# Fitting a minibinder to the strands of a CIA30 family protein

The surface this binder covers is formed by beta strands and their neighboring loops, with greasy side chains at its center and charged ones around the rim. It belongs to a CIA30 family protein from Pseudomonadota, or possibly one domain of it.

Target sequence: MQAEVSTENNGGFVQMALDLADGEALDASSYAGLEIEVFGNGERYNAHLRTTDTRLPWQAYRASFSAEPQWRRLLLPFSDFAPHRIDQPLRRDRLRRLGLVAIGRPFTAELCVARVALYRGDD

Starting binder, 65 residues: RPDPRSNGAEFNVPIPARGESSTHVYEGYVWDAEARRFRLVRATVYLRVDEDGYLLIPWRARPVD

Co-folded model of the target and the binder:
């Protein structure tokens, strides 16, 4: 059984990063999360959110998703974005960047993302 | 040219204006732990923002060798 394997498997990554508000902060405090449509090669990917609180390049809030080989609509609630190397909780009023990250198999990344939007809670 | 302080590559892609599209080709070095070397990876990214402001991003990354 590979009890420790996942923490030491340091393969490379490829990240495509998008500036959400032209270098300014995007206030998403009235929204519940990200809505995306994805189509890919069946691999897992991360979505990274960076805010004005993530000052170092390795800091992010992370959620993962699978990119099935058919179009799927995914909801990624902000509560699913776990802090990575940052002690501050995700503050939704200061988003800056969205990263799409191929970590598991970065040498075979194939991903289409459509309709990147914010969604509101229970309406 | 590999950066020994990083095992991956990050590409900052500008979002085009509403109703426009753009295509970008990037290359960067990514650590291949199985081969124990950095490999040059080419990423091709297409972005389109439709008239409603929704973003479409087909992208692909593959080794060049």

All structures and binding changes here come from a computer model's assessment of each interface, and none is measured.

The binder's first strand forms backbone hydrogen bonds along target Phe13 to Ala17, and its fourth does so along target Ala109 to Arg115. Each design applies its swaps to the best design so far and is compared with it. Residues belong to the binder unless marked as the target's.

## 1. Ala33→Leu

Ala33, in a loop, only grazes target Gly11. The swap is predicted to be harmless. Leucine reaches target Asn10 and Gly11, but this loop probably offers little greasy surface to bury. The swap is not kept.

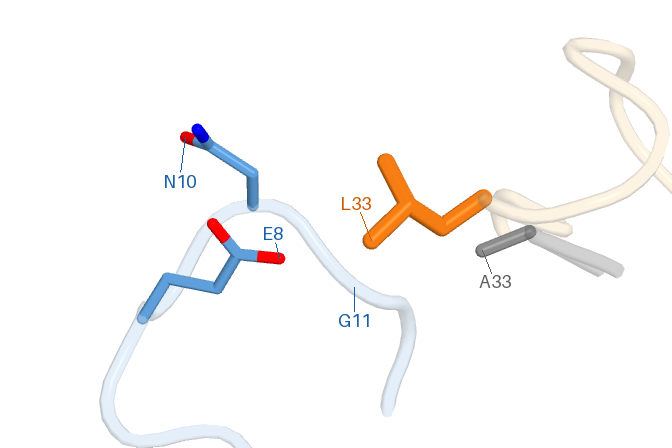
Ala33→Leu near target Glu8, Asn10 and Gly11, with the old side chain gray, the new one orange and target residues blue. Here and below, any dashes link polar atoms that lie close in one sampled model; the description keeps to bonds found in a majority of the models.

## 2. Arg39→Lys, Leu47→Lys

On the third strand, Arg39 rests against target Phe107 and Leu47 brushes target Leu18. The pair is predicted to diminish binding and is dropped. The model cannot place the binder reliably. A charge at the formerly greasy position 47 is a plausible cause.

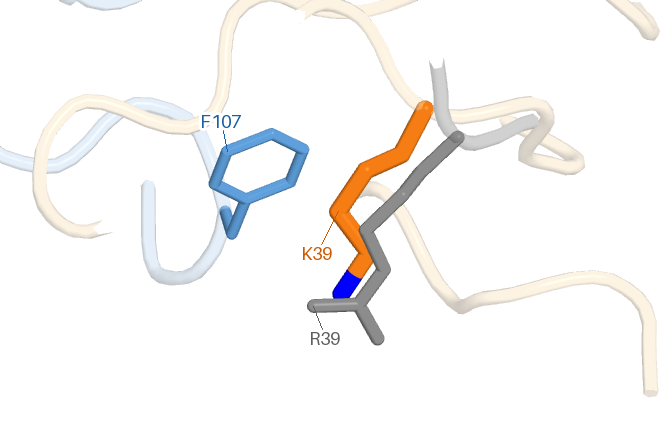
Arg39→Lys beside target Phe107, overlaid on the earlier design's pose.

## 3. Asn12→Asp, Trp59→Thr

First-strand Asn12 hydrogen-bonds to target Arg97. Fourth-strand Trp59 covers target Val14, Met16, Leu100, Ala109 and Leu111. These swaps are predicted to be harmful and are discarded. No dependable arrangement emerges, perhaps because small, polar threonine leaves that greasy patch unfilled.

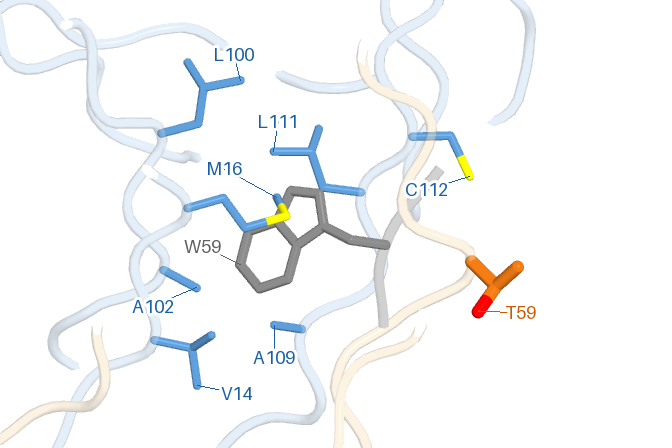
Trp59→Thr among target Val14, Met16, Leu100 and Leu111.

## 4. Leu56→Gln, Ala61→Gly

On the fourth strand, Leu56 touches target Ala114, while Ala61 pairs its backbone with target Ala109. Binding is predicted to diminish, so neither swap stays. The binder's position becomes uncertain. Glutamine is more polar and glycine more flexible, and either could unsettle this strand.

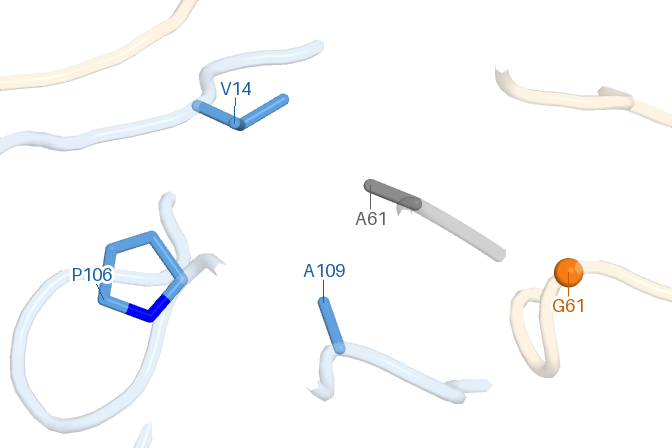
Ala61→Gly near target Val14, Pro106 and Ala109, overlaid on the earlier design's pose.

## 5. Asn12→Asp, Pro63→Val

Asn12 hydrogen-bonds to target Arg97, and Pro63 leans on target Phe107 at the fourth strand's end. The combination is predicted to be harmless and is not kept. Aspartate forms a salt bridge with the arginine while valine nearly loses the phenylalanine, so gain and loss may cancel. Aspartate's acceptance here points to Thr59 as the problem in design 3.

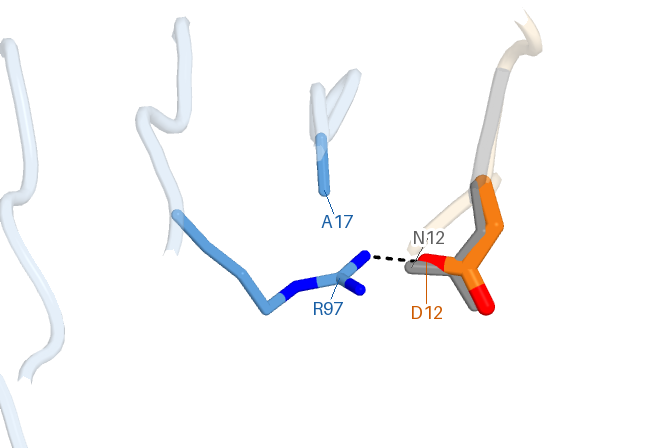
Asn12→Asp near target Ala17 and Arg97.

## 6. Asn12→Tyr

An aromatic ring replaces the small amide that bonds to target Arg97. This swap alone is predicted to be harmful and is dropped. With no trustworthy complex to inspect, one can only infer that a rigid ring suits this polar spot poorly.

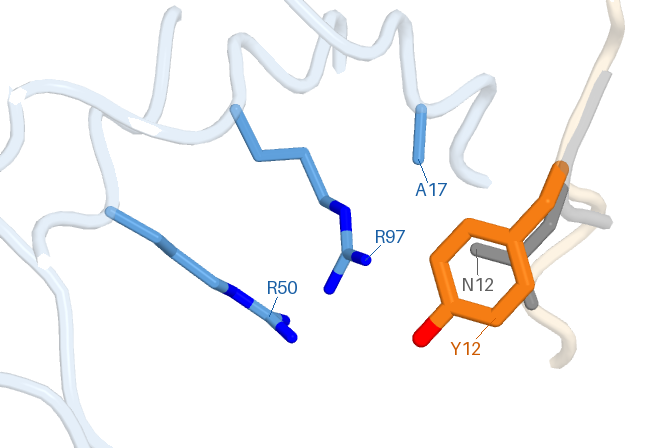
Asn12→Tyr near target Ala17, Arg50 and Arg97.

## 7. Ala9→Ser, Ile57→His, Arg60→Lys

First-strand Ala9 pairs with the backbone of target Phe13 and Gln15. On the fourth strand, Ile57 touches target Met16 and pairs with target Val113, and Arg60 lies against target Glu110. The trio is predicted to diminish binding and is set aside. The placement is unreliable, possibly because serine and histidine bring polar groups to the greasy center.

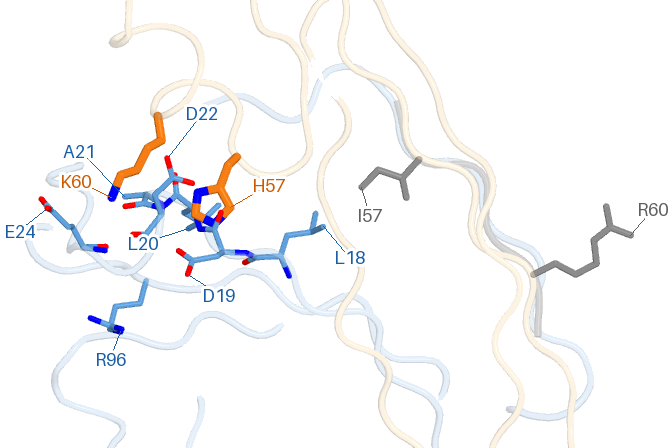
Ile57→His and Arg60→Lys, overlaid on the earlier design's pose, with target Leu18, Asp19, Leu20 and Arg96.

## 8. Tyr54→Trp, Leu55→Val, Trp59→Leu

Along the fourth strand, Tyr54 touches target Arg115 and Ala117, Leu55 pairs with target Arg115 and touches target Val116, and Trp59 covers the central patch. Together the swaps are predicted to be harmless, and none is kept.

Trp54 reaches target Leu18 and Val116 and takes over the backbone pairing with target Arg115. Val55 shifts to target Ala114, and Leu59 retains target Met16 and Leu111. Staying hydrophobic may be what lets the strand adjust.

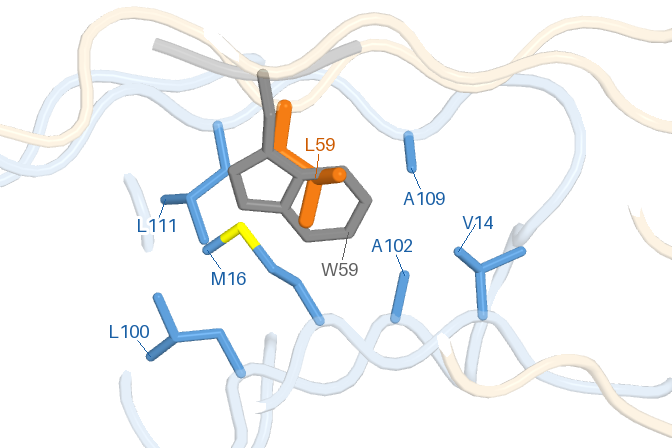
Trp59→Leu among target Val14, Met16, Leu100 and Leu111.

## 9. Asn12→Trp, Ile15→Met

Asn12 bonds to target Arg97, and Ile15, in the following loop, sits against target Leu18. The predicted effect is harmful, and both swaps are dropped. The model finds no convincing fit. This echoes tyrosine at position 12, although methionine may contribute.

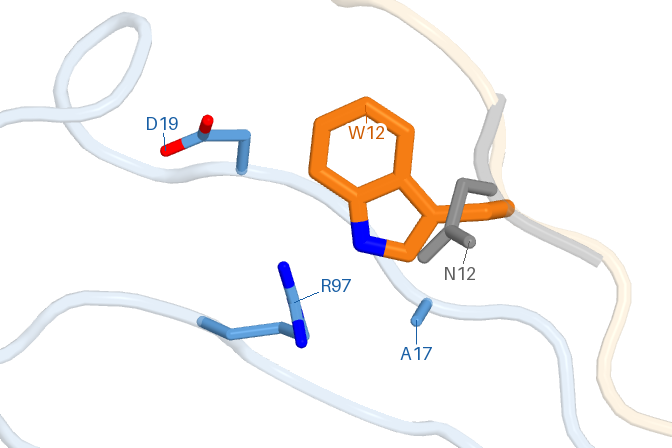
Asn12→Trp near target Ala17, Asp19 and Arg97.

## 10. Val30→Asn, Pro58→Val, Trp59→Tyr

Second-strand Val30 contacts target Gly12, Phe13 and Phe107. Pro58 rests on target Cys112, and Trp59 covers the central patch. The set is predicted to diminish binding and is discarded. The complex is too uncertain to read, but asparagine's amide or tyrosine's hydroxyl could be costly to bury.

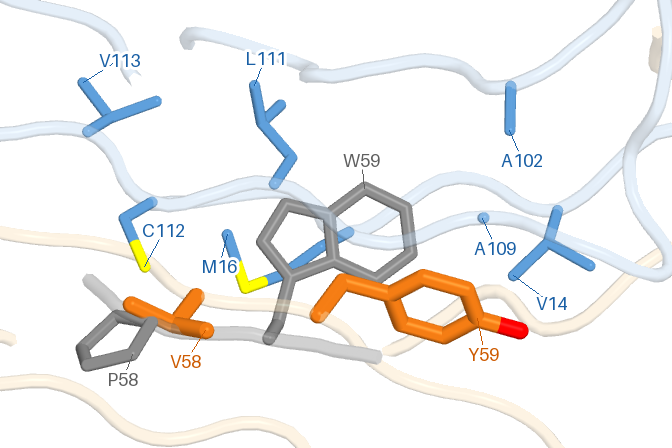
Trp59→Tyr and Pro58→Val near target Val14, Met16, Leu111 and Cys112, overlaid on the earlier design's pose.

## 11. Asn12→His, Leu55→Lys

Asn12 bonds to target Arg97, while Leu55 pairs with target Arg115 and touches target Val116. This pair is predicted to be harmful and is not kept. No reliable placement results. Histidine is another ring at position 12, and lysine puts a positive charge near target Arg115, so either could be responsible.

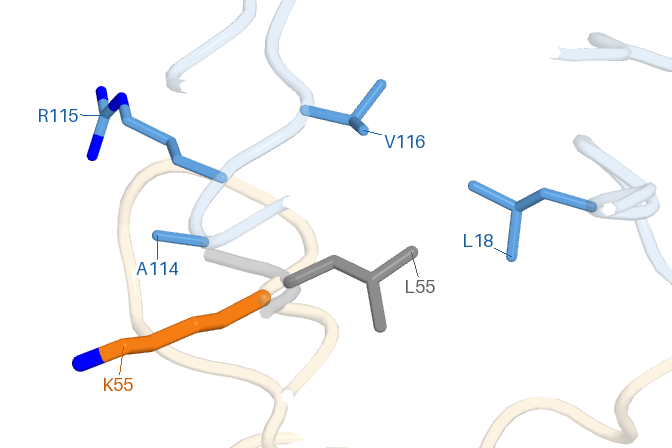
Leu55→Lys near target Leu18, Ala114, Arg115 and Val116.

## 12. Phe11→Leu, Asp32→Asn

First-strand Phe11 touches target Val14 and pairs with target Gln15 and Ala17. Second-strand Asp32 lies against target Phe107. Though conservative, the swaps are predicted to diminish binding and are dropped. The binder has no clear position, leaving no contacts to explain the loss.

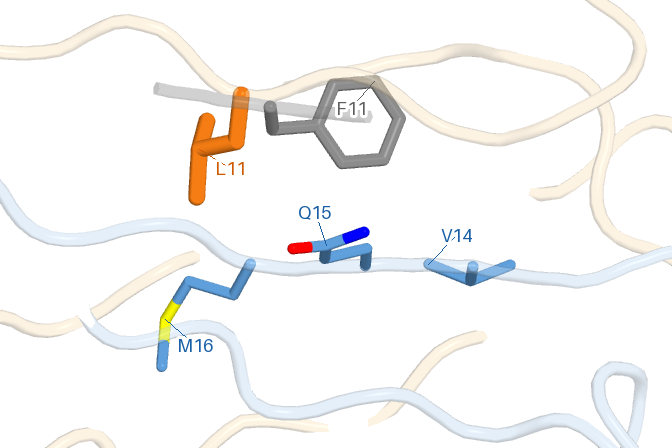
Phe11→Leu near target Val14, Gln15 and Met16, overlaid on the earlier design's pose.

## 13. Leu55→Phe, Leu56→Ile

These fourth-strand leucines touch target Val116 and Ala114, respectively. Replacing them is predicted to be harmless, and the starting binder remains the best design so far. Phe55 spreads over target Ala114, Arg115 and Val116, while Ile56 keeps target Ala114. This stretch seems to accept varied hydrophobic shapes.

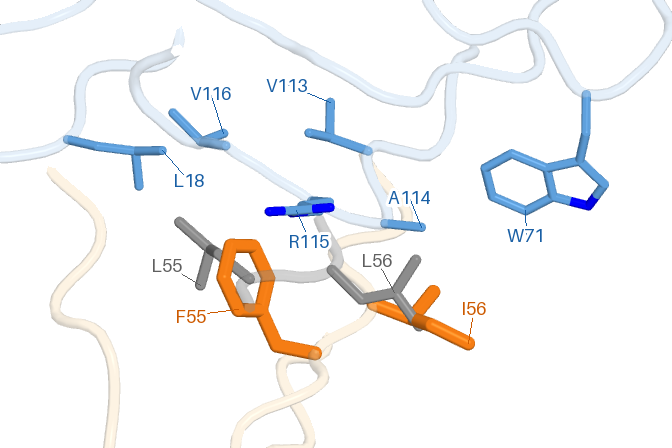
Leu55→Phe and Leu56→Ile near target Leu18, Ala114, Arg115 and Val116.

## 14. Ala9→Phe, Ala61→Val

Both alanines hold the target through their backbones, Ala9 at target Phe13 and Gln15, and Ala61 at target Ala109. Enlarging them is predicted to boost binding, making this the best design so far.

The backbone bonds survive. Phe9 adds contact with target Val14, and Val61 nestles among target Val14, Pro106, Phe107 and Ala109. Both probably fill space the alanines leave empty, though their contributions cannot be separated.

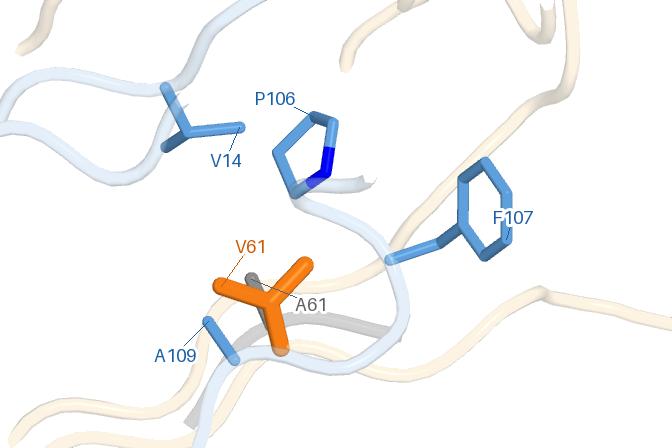
Ala61→Val among target Val14, Pro106, Phe107 and Ala109.

## 15. Asn7→Gln, Ala33→Leu, Glu34→Asn

All three sit in loops. Asn7 hydrogen-bonds to the backbone of target Gly11 and touches target Gly12 and Phe13. Ala33 touches target Asn10, and Glu34 skims target Arg105. The swaps are predicted to be harmful and are discarded.

Gln7 loses the hydrogen bond, Leu33 moves to target Gly11, and Asn34 makes no lasting contact. Since Leu33 is tolerated in design 1, glutamine's extra length is a reasonable suspect.

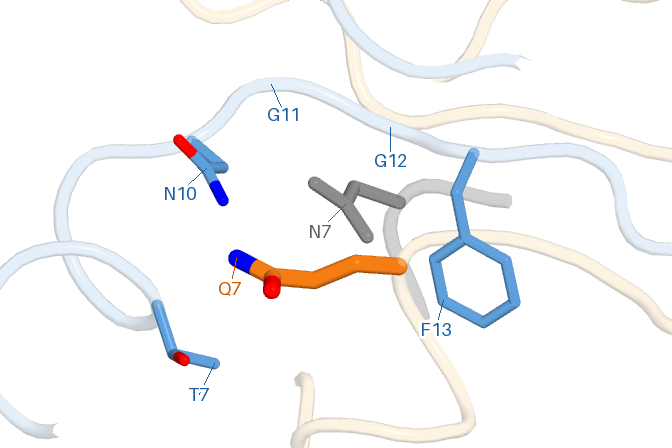
Asn7→Gln near target Asn10, Gly11, Gly12 and Phe13.

## 16. Trp59→Phe

Trp59 now contacts target Val14, Met16, Leu100, Val101 and Leu111. The smaller ring is predicted to be helpful and is carried forward.

Phenylalanine keeps target Val14, Met16 and Leu100, along with the backbone pairing to target Leu111. Added contacts do not explain the gain. A compact, wholly nonpolar ring may simply fit better, consistent with the predicted tolerance of leucine and the losses in designs carrying threonine or tyrosine.

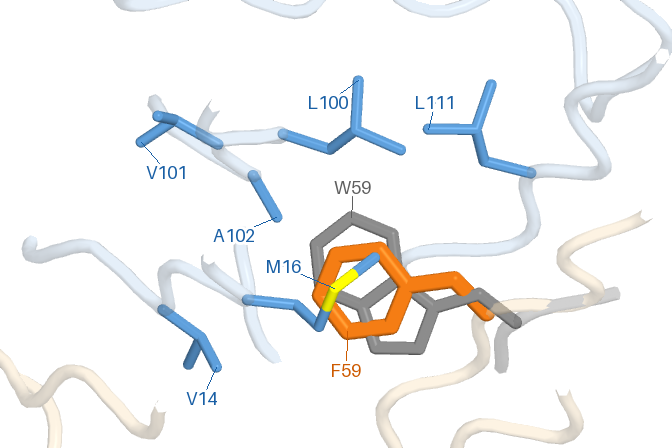
Trp59→Phe among target Val14, Met16, Leu100 and Leu111.

## 17. Asn12→Asp, Arg39→Lys, Pro58→Met

Asn12 now only skims target Arg97 and its surroundings. Arg39 touches target Phe107, and Pro58 touches target Cys112. The three swaps are predicted to boost binding and give the best design so far.

Asp12 and nearby Glu10 both form salt bridges with target Arg97. Met58 keeps target Cys112, while Lys39 has no steady partner. Charge pairing may help, but Asp12 brings no net gain in design 5, and methionine may suit the strand better than proline.

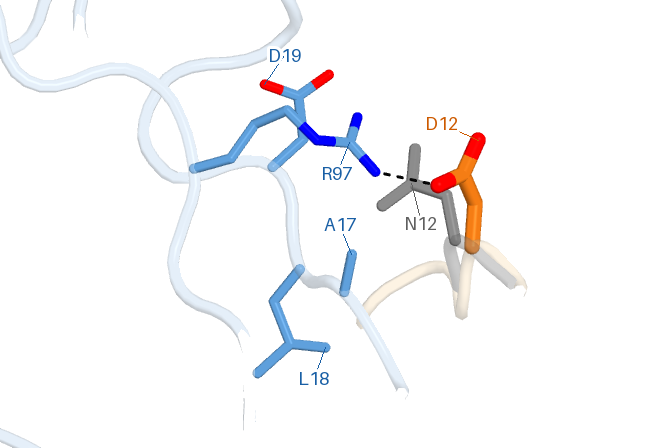
Asn12→Asp near target Ala17, Leu18, Asp19 and Arg97.

## 18. Val30→Ala, Tyr54→Glu

Val30 contacts target Gly12 and Phe107, and Tyr54 lies against target Arg115. This pair is predicted to be helpful, and both swaps are kept.

Glu54 forms a salt bridge with target Arg115. Ala30 makes only light contact, while Asn7 gains backbone pairing with target Phe13 and Arg62 bonds to the backbone of target Thr108. The gain could reflect the charge pair, closer seating allowed by alanine, or both.

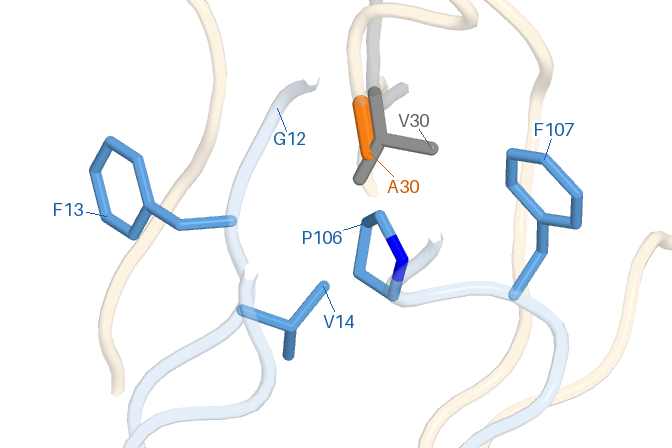
Val30→Ala near target Gly12, Phe13, Val14, Pro106 and Phe107.

## 19. Phe9→Met, Asp12→Arg

On the first strand, Phe9 touches target Val14 and Asp12 pairs with target Arg97. The swaps are predicted to be harmless and are not kept.

Met9 preserves phenylalanine's contacts. Arg12 sits close to the like charge of target Arg97, and Glu10 loses its bridge there, but a new salt bridge from Arg12 to target Asp19 may compensate. Position 12 therefore seems to accept either charge, and even a long side chain if it is flexible.

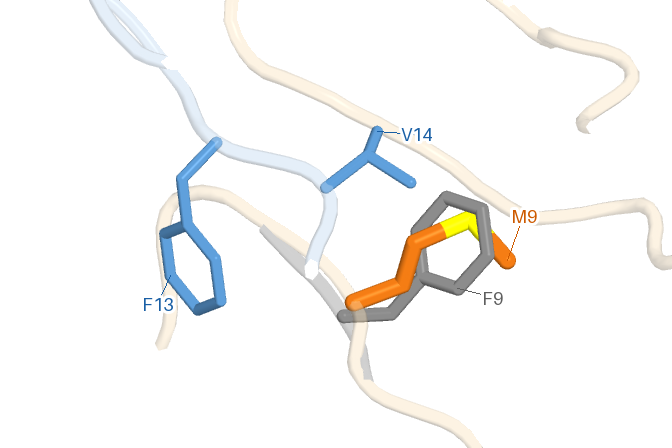
Phe9→Met near target Phe13 and Val14.

## What this target wants

Design 18 is the best overall, with a confidently modelled interface and far better predicted binding than the start. It carries Ala9→Phe, Asn12→Asp, Val30→Ala, Arg39→Lys, Tyr54→Glu, Pro58→Met, Trp59→Phe and Ala61→Val.

Final binder: RPDPRSNGFEFDVPIPARGESSTHVYEGYAWDAEARRFKLVRATVYLRVDEDGELLIMFRVRPVD

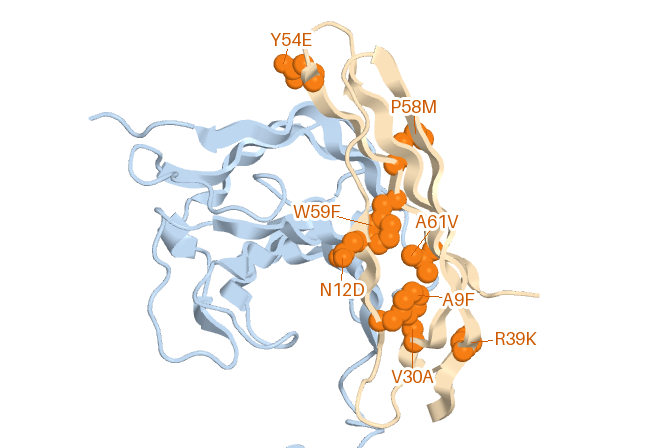
The final complex, with the target pale blue, the binder pale orange and side chains that differ from the start as orange spheres.

The predictions favor two binder strands paired with the target's backbone, through positions 9, 11 and 13 and positions 55, 57, 59 and 61. Their side chains should be hydrophobic. Phe59 has the clearest support, covering target Val14, Met16 and Leu100 alongside Phe11 and Ile57. Phenylalanine or methionine at 9 and valine at 61 add packing around target Val14.

At the rim, the predictions favor Glu10 facing target Arg50 and Arg97, Glu54 facing target Arg115, and a charged residue at 12, such as aspartate. Asn7 and a small Ala30 suit the region around target Gly11 to Phe13.

The predictions argue against aromatic rings at 12, polar groups at 9, 30, 55 to 57 and 59, glycine at 61, and lengthening Asn7. Of these warnings, only tyrosine at 12 is tested alone, and the rest are inferred from combined swaps.